The target is the anti-CBASS protein Acb1.

Target sequence: MSKFTAALLSEDDCISGHITLCFCDAEKAGKFSTFAGKGVAHIVDVQYWERVDLTVLIVDCKLANERYEYYKSLGYTYDYEFIPHISLGKGDLTKENQHLKGDRIVVGSEYARIY

Starting binder sequence: SLMMKLLELIKYFFPEYTVTKLELVKGDIDSLIVTMVDKEGKETIDIFGKAKDESLKDFYKRVVRPLAIVNGVPKKGLDKITNKYLN

This is the structural model for those sequences.
């Protein structure tokens, strides 16, 4: 089954990745608008999520919350509690990345993809 | 045309991909659909919704950046090249 996702990309030079806004079984395009602007994501924690073997940056991001609610209002779903985050990679990388806590990064360049 | 310029720019950034669809679908929200196939035959479909008050030129300009970045094109210089091609 194909999956639909929408996300905000990190605009930061050093931190690559994205904040997923929705993730669900695929739907045809044409019923949403991708956002043209940028926002600020504040890194509030660096966590290892053991169940999925990922180290993530937990972010506080007003734009991400607004875009999540936008897609939700159109019927796009997210199977889990919406916790905005950026994946750094597989494994426990928390010790190497604690210095990122408290940093701000710019996010934007919203995209949607079916794969 | 503006669409042809966009196609040329996509081919410039993605020489190893085949663009199998580049289509603006009209509706309540106009949507640009970009389908690409890599060397190994893997297909991806990228979808961008146009804002009603956004010009087509501005829309195509802003689409290039996420399309390029999500497919591994470096961020540096992207906007300059895009603006030059879609001017």
């Amino acid at each position: 089954m194909s999956k639909f996702t929408a996300a905000l990309l990190s605009e930061d030079d050093c931190i690559s990745g994205h904040i997923t806004l929705c993730f669900c079984d695929a739907e045809k395009a044409g019923k949403f608008s991708t956002f043209a602007g940028k926002g600020v994501a504040h890194i509030v924690d660096v966590q290892y999520w053991e169940r999925v073997d990922l180290t993530v940056l937990i972010v506080d991001c007003k734009l991400a919350n607004e875009r999540y609610e936008y897609y939700k209002s159109l019927g796009y779903t997210y199977d889990y509690e919406f916790i905005p985050h950026i994946s750094l990679g597989k494994g426990d990388l928390t010790k190497e990345n604690q210095h990122l806590k408290g940093d701000r990064i710019v996010v934007g360049s919203e995209y949607a993809r079916i794969y | 045309s503006l669409m042809m310029k966009l196609l040329e720019l996509i081919k410039y950034f993605f020489p190893e991909y085949t663009v199998t669809k580049l289509e603006l679908v009209k509706g309540d929200i106009d949507s640009l659909i970009v389908t690409m196939v890599d060397k190994e035959g893997k297909e991806t479909i990228d979808i961008f919704g146009k804002a009603k008050d956004e010009s087509l030129k501005d829309f195509y300009k802003r689409v290039v950046r996420p399309l390029a970045i999500v497919n591994g094109v470096p961020k540096k210089g992207l906007d300059k090249i895009t603006n030059k091609y879609l001017n």

All structures and binding outcomes described here are computational predictions, not measurements.

## Round 1: D46N, R65V, K75N

Do the binder mutations D46N, R65V and K75N improve or worsen binding?

Prediction: They worsen it, so the starting design stays. On binder strand 3, N46 trades a salt bridge to target R113 for a hydrogen bond. V65, in helix 2, loses arginine's bonds to target E11 and S109, and loop residue N75 lets go of the target backbone. Any of these losses could matter.

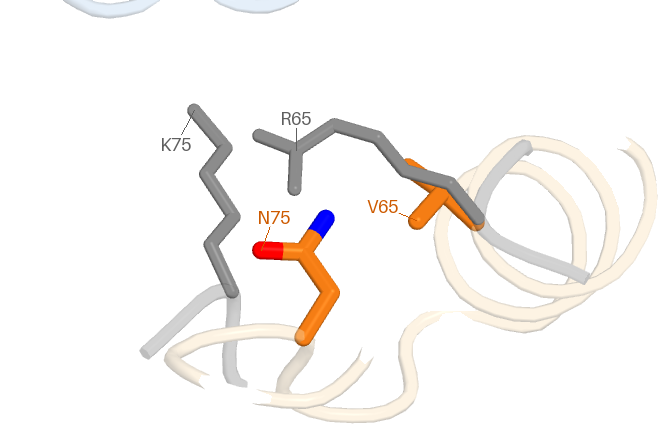
K75N and R65V, with old side chains (gray) overlaid on new (orange) and no target residues (blue elsewhere) near enough to draw. Only one of the repeated predictions is pictured each time, with dashes for its possible hydrogen bonds; the text counts only contacts that most of the models share.

## Round 2: I47S, K50Y

Is I47S with K50Y harmful or helpful?

Prediction: Harmful, apparently. On strand 3, S47 keeps the backbone bond to target A112 and contact with F32 but loses I114. Serine probably covers this hydrophobic patch poorly. Binder loop position 50 only grazes the target either way.

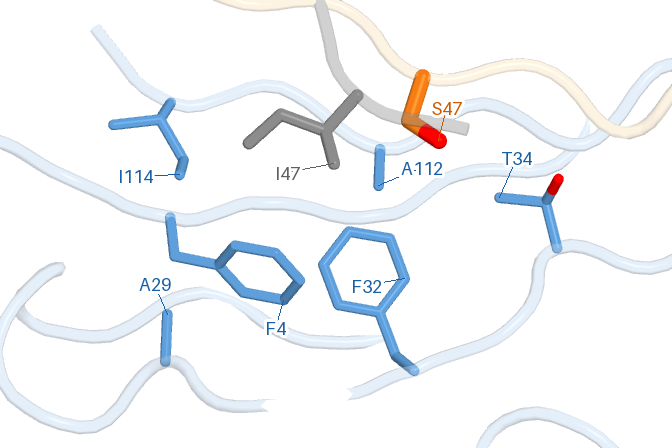
I47S, with target F32, A112 and I114.

## Round 3: I29V, P66A, V70F

Do I29V, P66A and V70F make the binder less effective?

Prediction: No, more effective, and all are carried forward. In helix 2, F70 adds target L9 to its contacts with Y111 and R113. However, V29 stops resting against target F32, A66 withdraws from target S109, and other helix contacts disappear, so the contacts do not readily explain the gain.

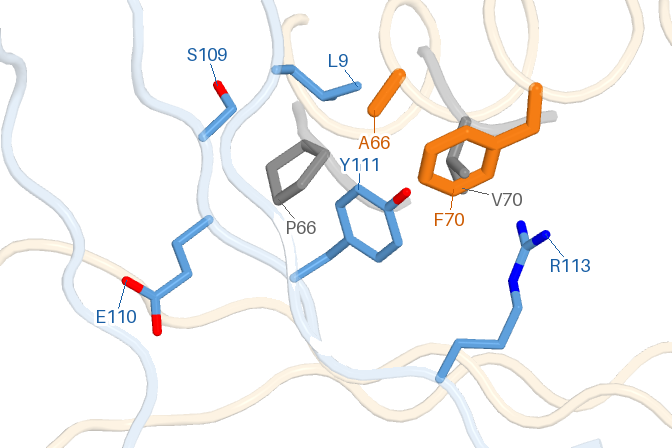
V70F and P66A, with target L9, S109, Y111 and R113.

## Round 4: F70V

Does F70V weaken binding?

Prediction: No, it strengthens it, and valine is kept. V70 reaches the same target residues, L9, Y111 and R113, while binder I69 regains target L9 and binder N71 bonds to target R113. The smaller residue may let its neighbors settle. The advantage over the start thus comes from I29V, P66A or both.

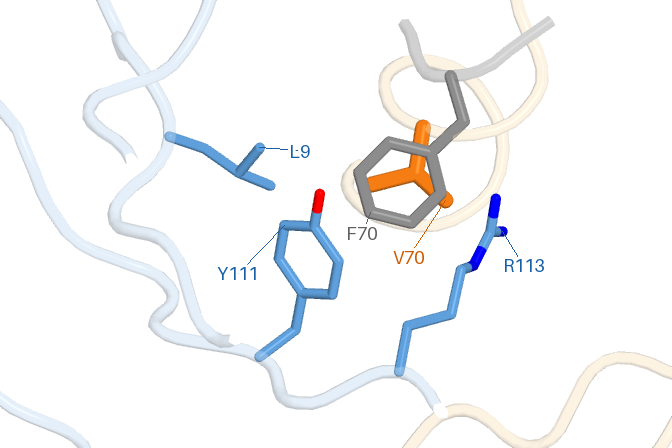
F70V, with target L9, Y111 and R113.

## Round 5: A51L

Would an A51L variant lose grip on the target?

Prediction: Yes, its grip would loosen. Leucine presses against target A36, which alanine only brushes. The binder loop may accommodate that bulk poorly despite the added contact.

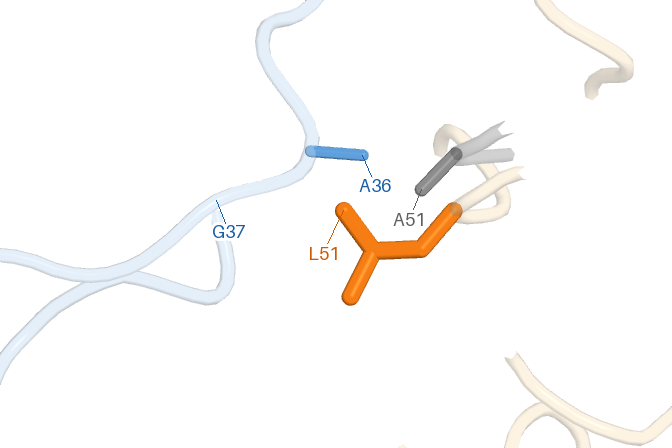
A51L, with target A36 and G37.

## Round 6: D46Y

How does D46Y compare with the best design so far?

Prediction: Binding is likely impaired. Tyrosine lies against target R113 but cannot form aspartate's salt bridge, and binder N71 loses its bond to that arginine. Charge pairing seems worth more here than packing.

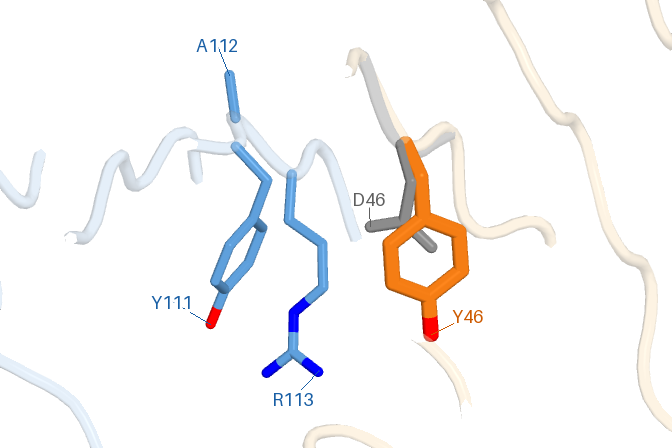
D46Y, with target Y111, A112 and R113.

## Round 7: D46Y, G49T, A66D

Do D46Y, G49T and A66D improve or worsen binding?

Prediction: They worsen it greatly. The salt bridge to target R113 goes again, though T49 on strand 3 adds contacts across target F32, S33 and T34, and D66 bonds to target S109. The drop exceeds that of D46Y alone, suggesting a further cost from replacing G49 or putting charge beside target L9.

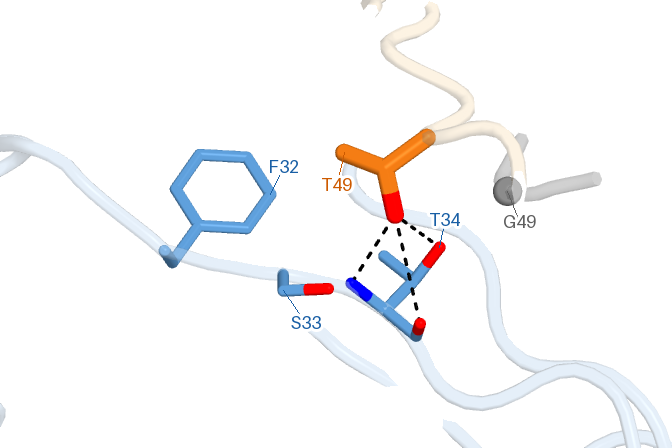
G49T, with target F32, S33 and T34.

## Round 8: G49A, R62K

Is G49A with R62K harmful or helpful?

Prediction: Harmful, apparently. A49 touches target T34 and A36 but loses glycine's backbone bond to T34, and binder I47 leaves target F32. New helix contacts, including a bond from K62 to target S109, do not seem to offset the disturbed strand.

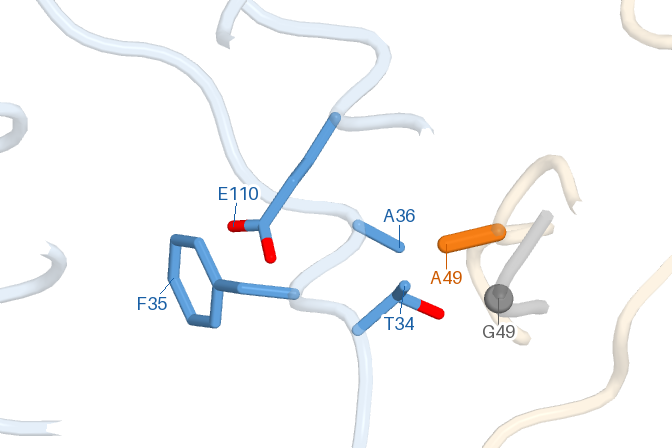
G49A, with target T34 and A36.

## Round 9: A51L, A66H

Do A51L and A66H make the binder less effective?

Prediction: Yes, less effective. Where the alanines make slight contact, L51 meets target A36 and G37, and H66 meets target L9 and bonds to E11. Binder I69 loses target L9. Since A51L is unfavorable alone, histidine's share is unclear.

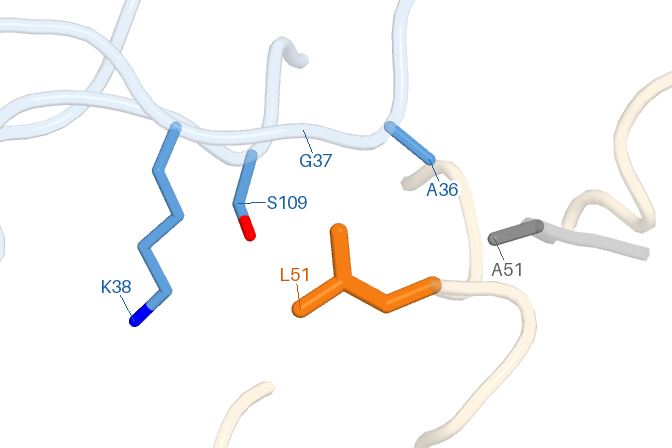
A51L, with target A36, G37 and K38.

## Round 10: V29T

Does V29T weaken binding?

Prediction: No, binding looks about the same, and V29 stays. Both similarly sized side chains skim target S33 and T34 from a binder loop. Binder I47 loses contact with target F32, at no evident cost here.

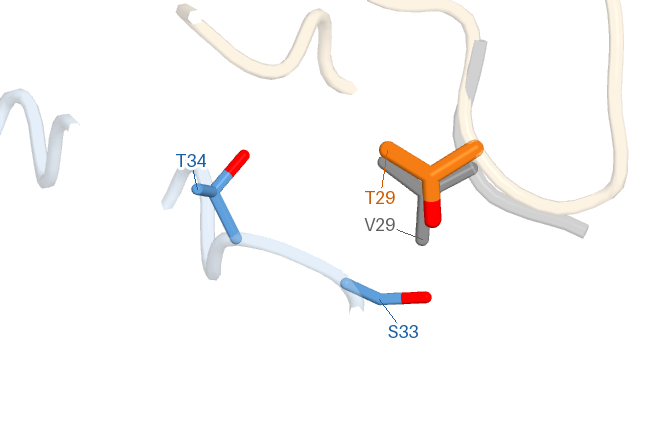
V29T, with target S33 and T34.

## Round 11: F48N

Would an F48N variant lose grip on the target?

Prediction: Yes, its grip would loosen. On strand 3, F48 rests against target Y111, which the smaller, polar asparagine hardly reaches. That aromatic ring seems to need a hydrophobic partner.

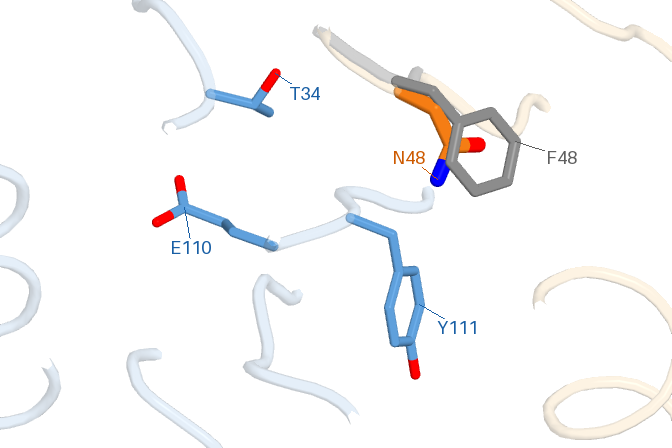
F48N, with target T34, E110 and Y111.

## Round 12: I45M, R65I, A66G

How do I45M, R65I and A66G compare with the best design so far?

Prediction: Binding is likely impaired. On strand 3, M45 keeps the backbone bond to target I114 and adds packing there. Binder positions 65 and 66 make little contact before or after. The contacts leave the loss unexplained, though glycine may destabilize helix 2.

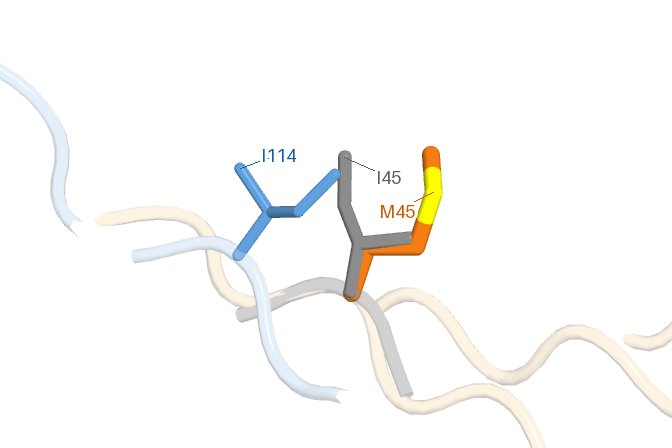
I45M, with target I114.

## Round 13: I69E, N71Y, K75L

Do I69E, N71Y and K75L improve or worsen binding?

Prediction: They improve it, and all are kept. E69 lies against target L9 as isoleucine does, Y71 gives up the hydrogen bond to target R113, and binder position 75 remains off the interface. Binder T44 regains target R113, but no contact clearly accounts for the gain.

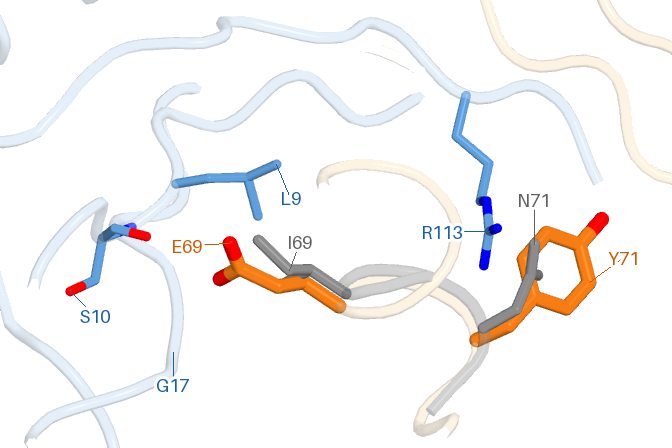
I69E and N71Y, with target L9, G17 and R113.

## Round 14: G49A, A51L, E69I

Is combining G49A, A51L and E69I harmful or helpful?

Prediction: Very harmful, apparently. A49 keeps the backbone bond to target T34, but it and L51 both now press on target A36, possibly crowding that loop. I69 only grazes target L9, and binder V70 loses it.

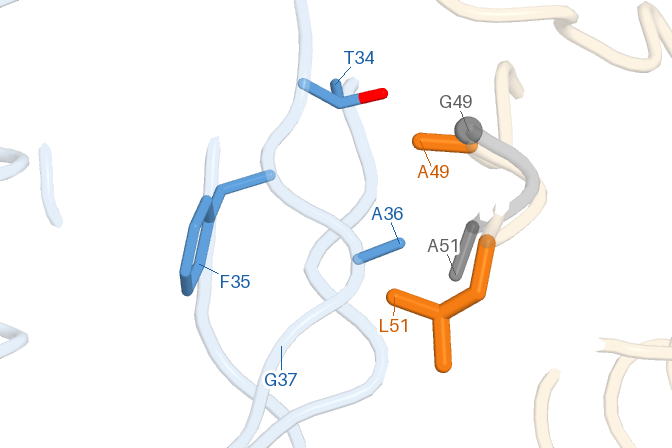
G49A and A51L, with target T34, A36 and G37.

## Round 15: G49A, A66H

Do G49A and A66H make the binder less effective?

Prediction: Yes, less effective. A49 switches its backbone bond from target T34 to E110, and binder I47 loses target F32. H66 settles against target L9 as binder V70 leaves it. The larger residues may shift the binder's seating.

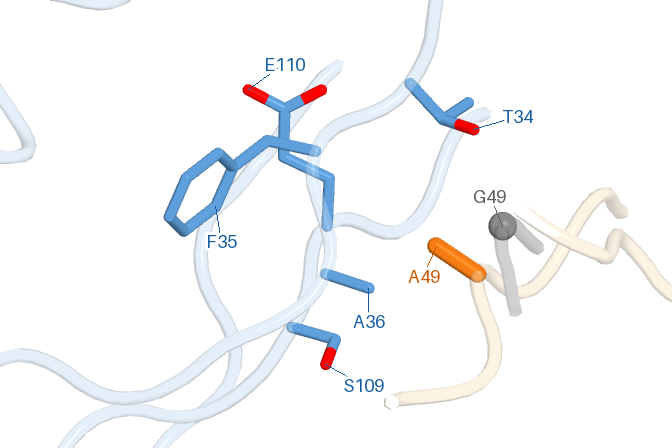
G49A, with target T34, A36 and E110.

## Round 16: S31N, G49A

Do S31N and G49A weaken binding?

Prediction: Yes, they do. On strand 2, N31 gains a hydrogen bond to target T34, while A49 keeps its own and adds packing on target T34 and A36. These gains do not explain the result, but every variant replacing G49 fares worse, hinting that glycine's size or flexibility matters.

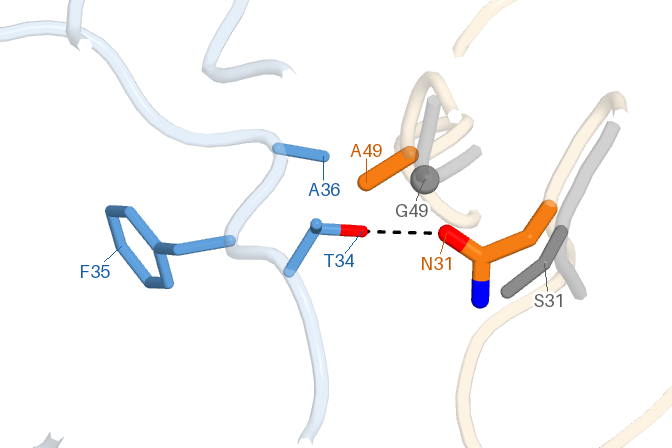
G49A and S31N, with target T34, F35 and A36.

## Round 17: F48L, E69Y

Would a variant with F48L and E69Y lose grip on the target?

Prediction: No, its grip would tighten, and both are kept. L48 preserves hydrophobic contact with target Y111. Y69 retains target L9 and extends to G17 and H18, hydrogen bonding to that histidine's backbone and side chain. This reach plausibly helps, although neither mutation is tested alone.

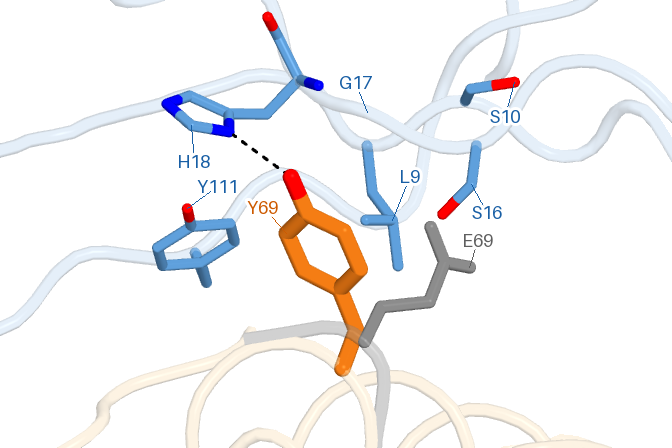
E69Y, with target L9, G17 and H18.

## Round 18: I47M, A66E, Y71M

How do I47M, A66E and Y71M compare with the best design so far?

Prediction: Binding is likely much impaired. M47 keeps isoleucine's contacts with target F32 and A112, but E66 brings negative charge near target E11, and binder M71 and T44 both slip from target R113. Repulsion and lost packing may each contribute.

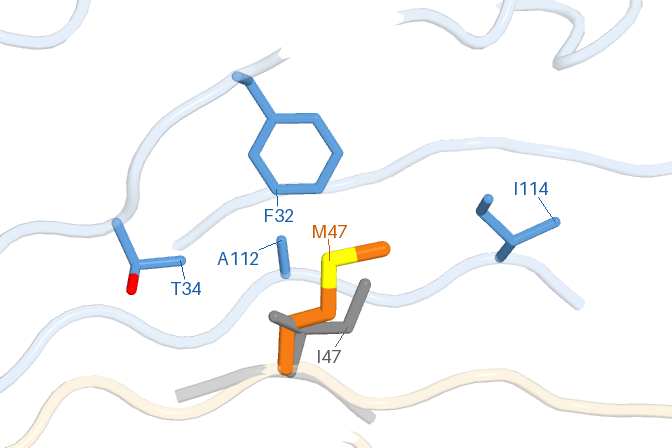
I47M, with target F32, A112 and I114.

## What the target favors

The best design overall comes from round 17. It carries I29V, F48L, P66A, I69Y, N71Y and K75L, and is predicted to bind far better than the start, with a confidently modelled interface.

Final binder sequence: SLMMKLLELIKYFFPEYTVTKLELVKGDVDSLIVTMVDKEGKETIDILGKAKDESLKDFYKRVVRALAYVYGVPLKGLDKITNKYLN

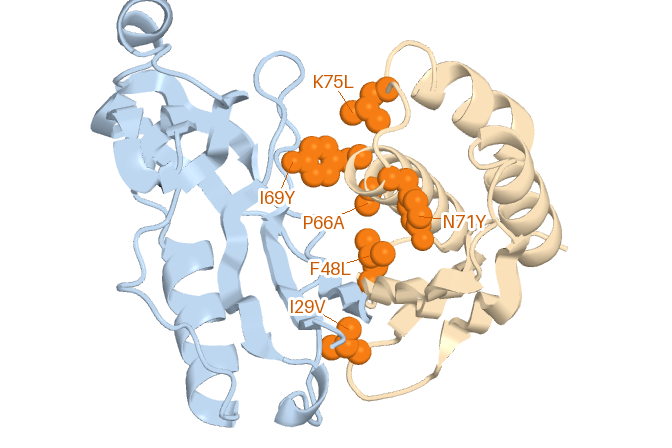
The final complex, with the target pale blue, the binder pale orange and changed side chains as orange spheres.

The predictions favor a binder strand that pairs with the target's, with I45 and I47 making backbone bonds to target I114 and A112. Along it, they favor negative charge at 46 for target R113, isoleucine at 47 for target F32, a hydrophobic residue at 48 for target Y111, and glycine at 49 beside target T34.

On binder helix 2, they favor tyrosine at 69 reaching target L9, G17 and H18, and valine over phenylalanine at 70 against target Y111 and R113. Binder T44 and Y71 complete the packing around that arginine.

They disfavor losing the binder's charge at 46, small polar residues at 47 or 48, leucine at 51, and replacing G49 or A66, although the evidence at 47, 49 and 66 comes only from combined mutations. Extra contact, especially around target A36, does not by itself improve predicted binding.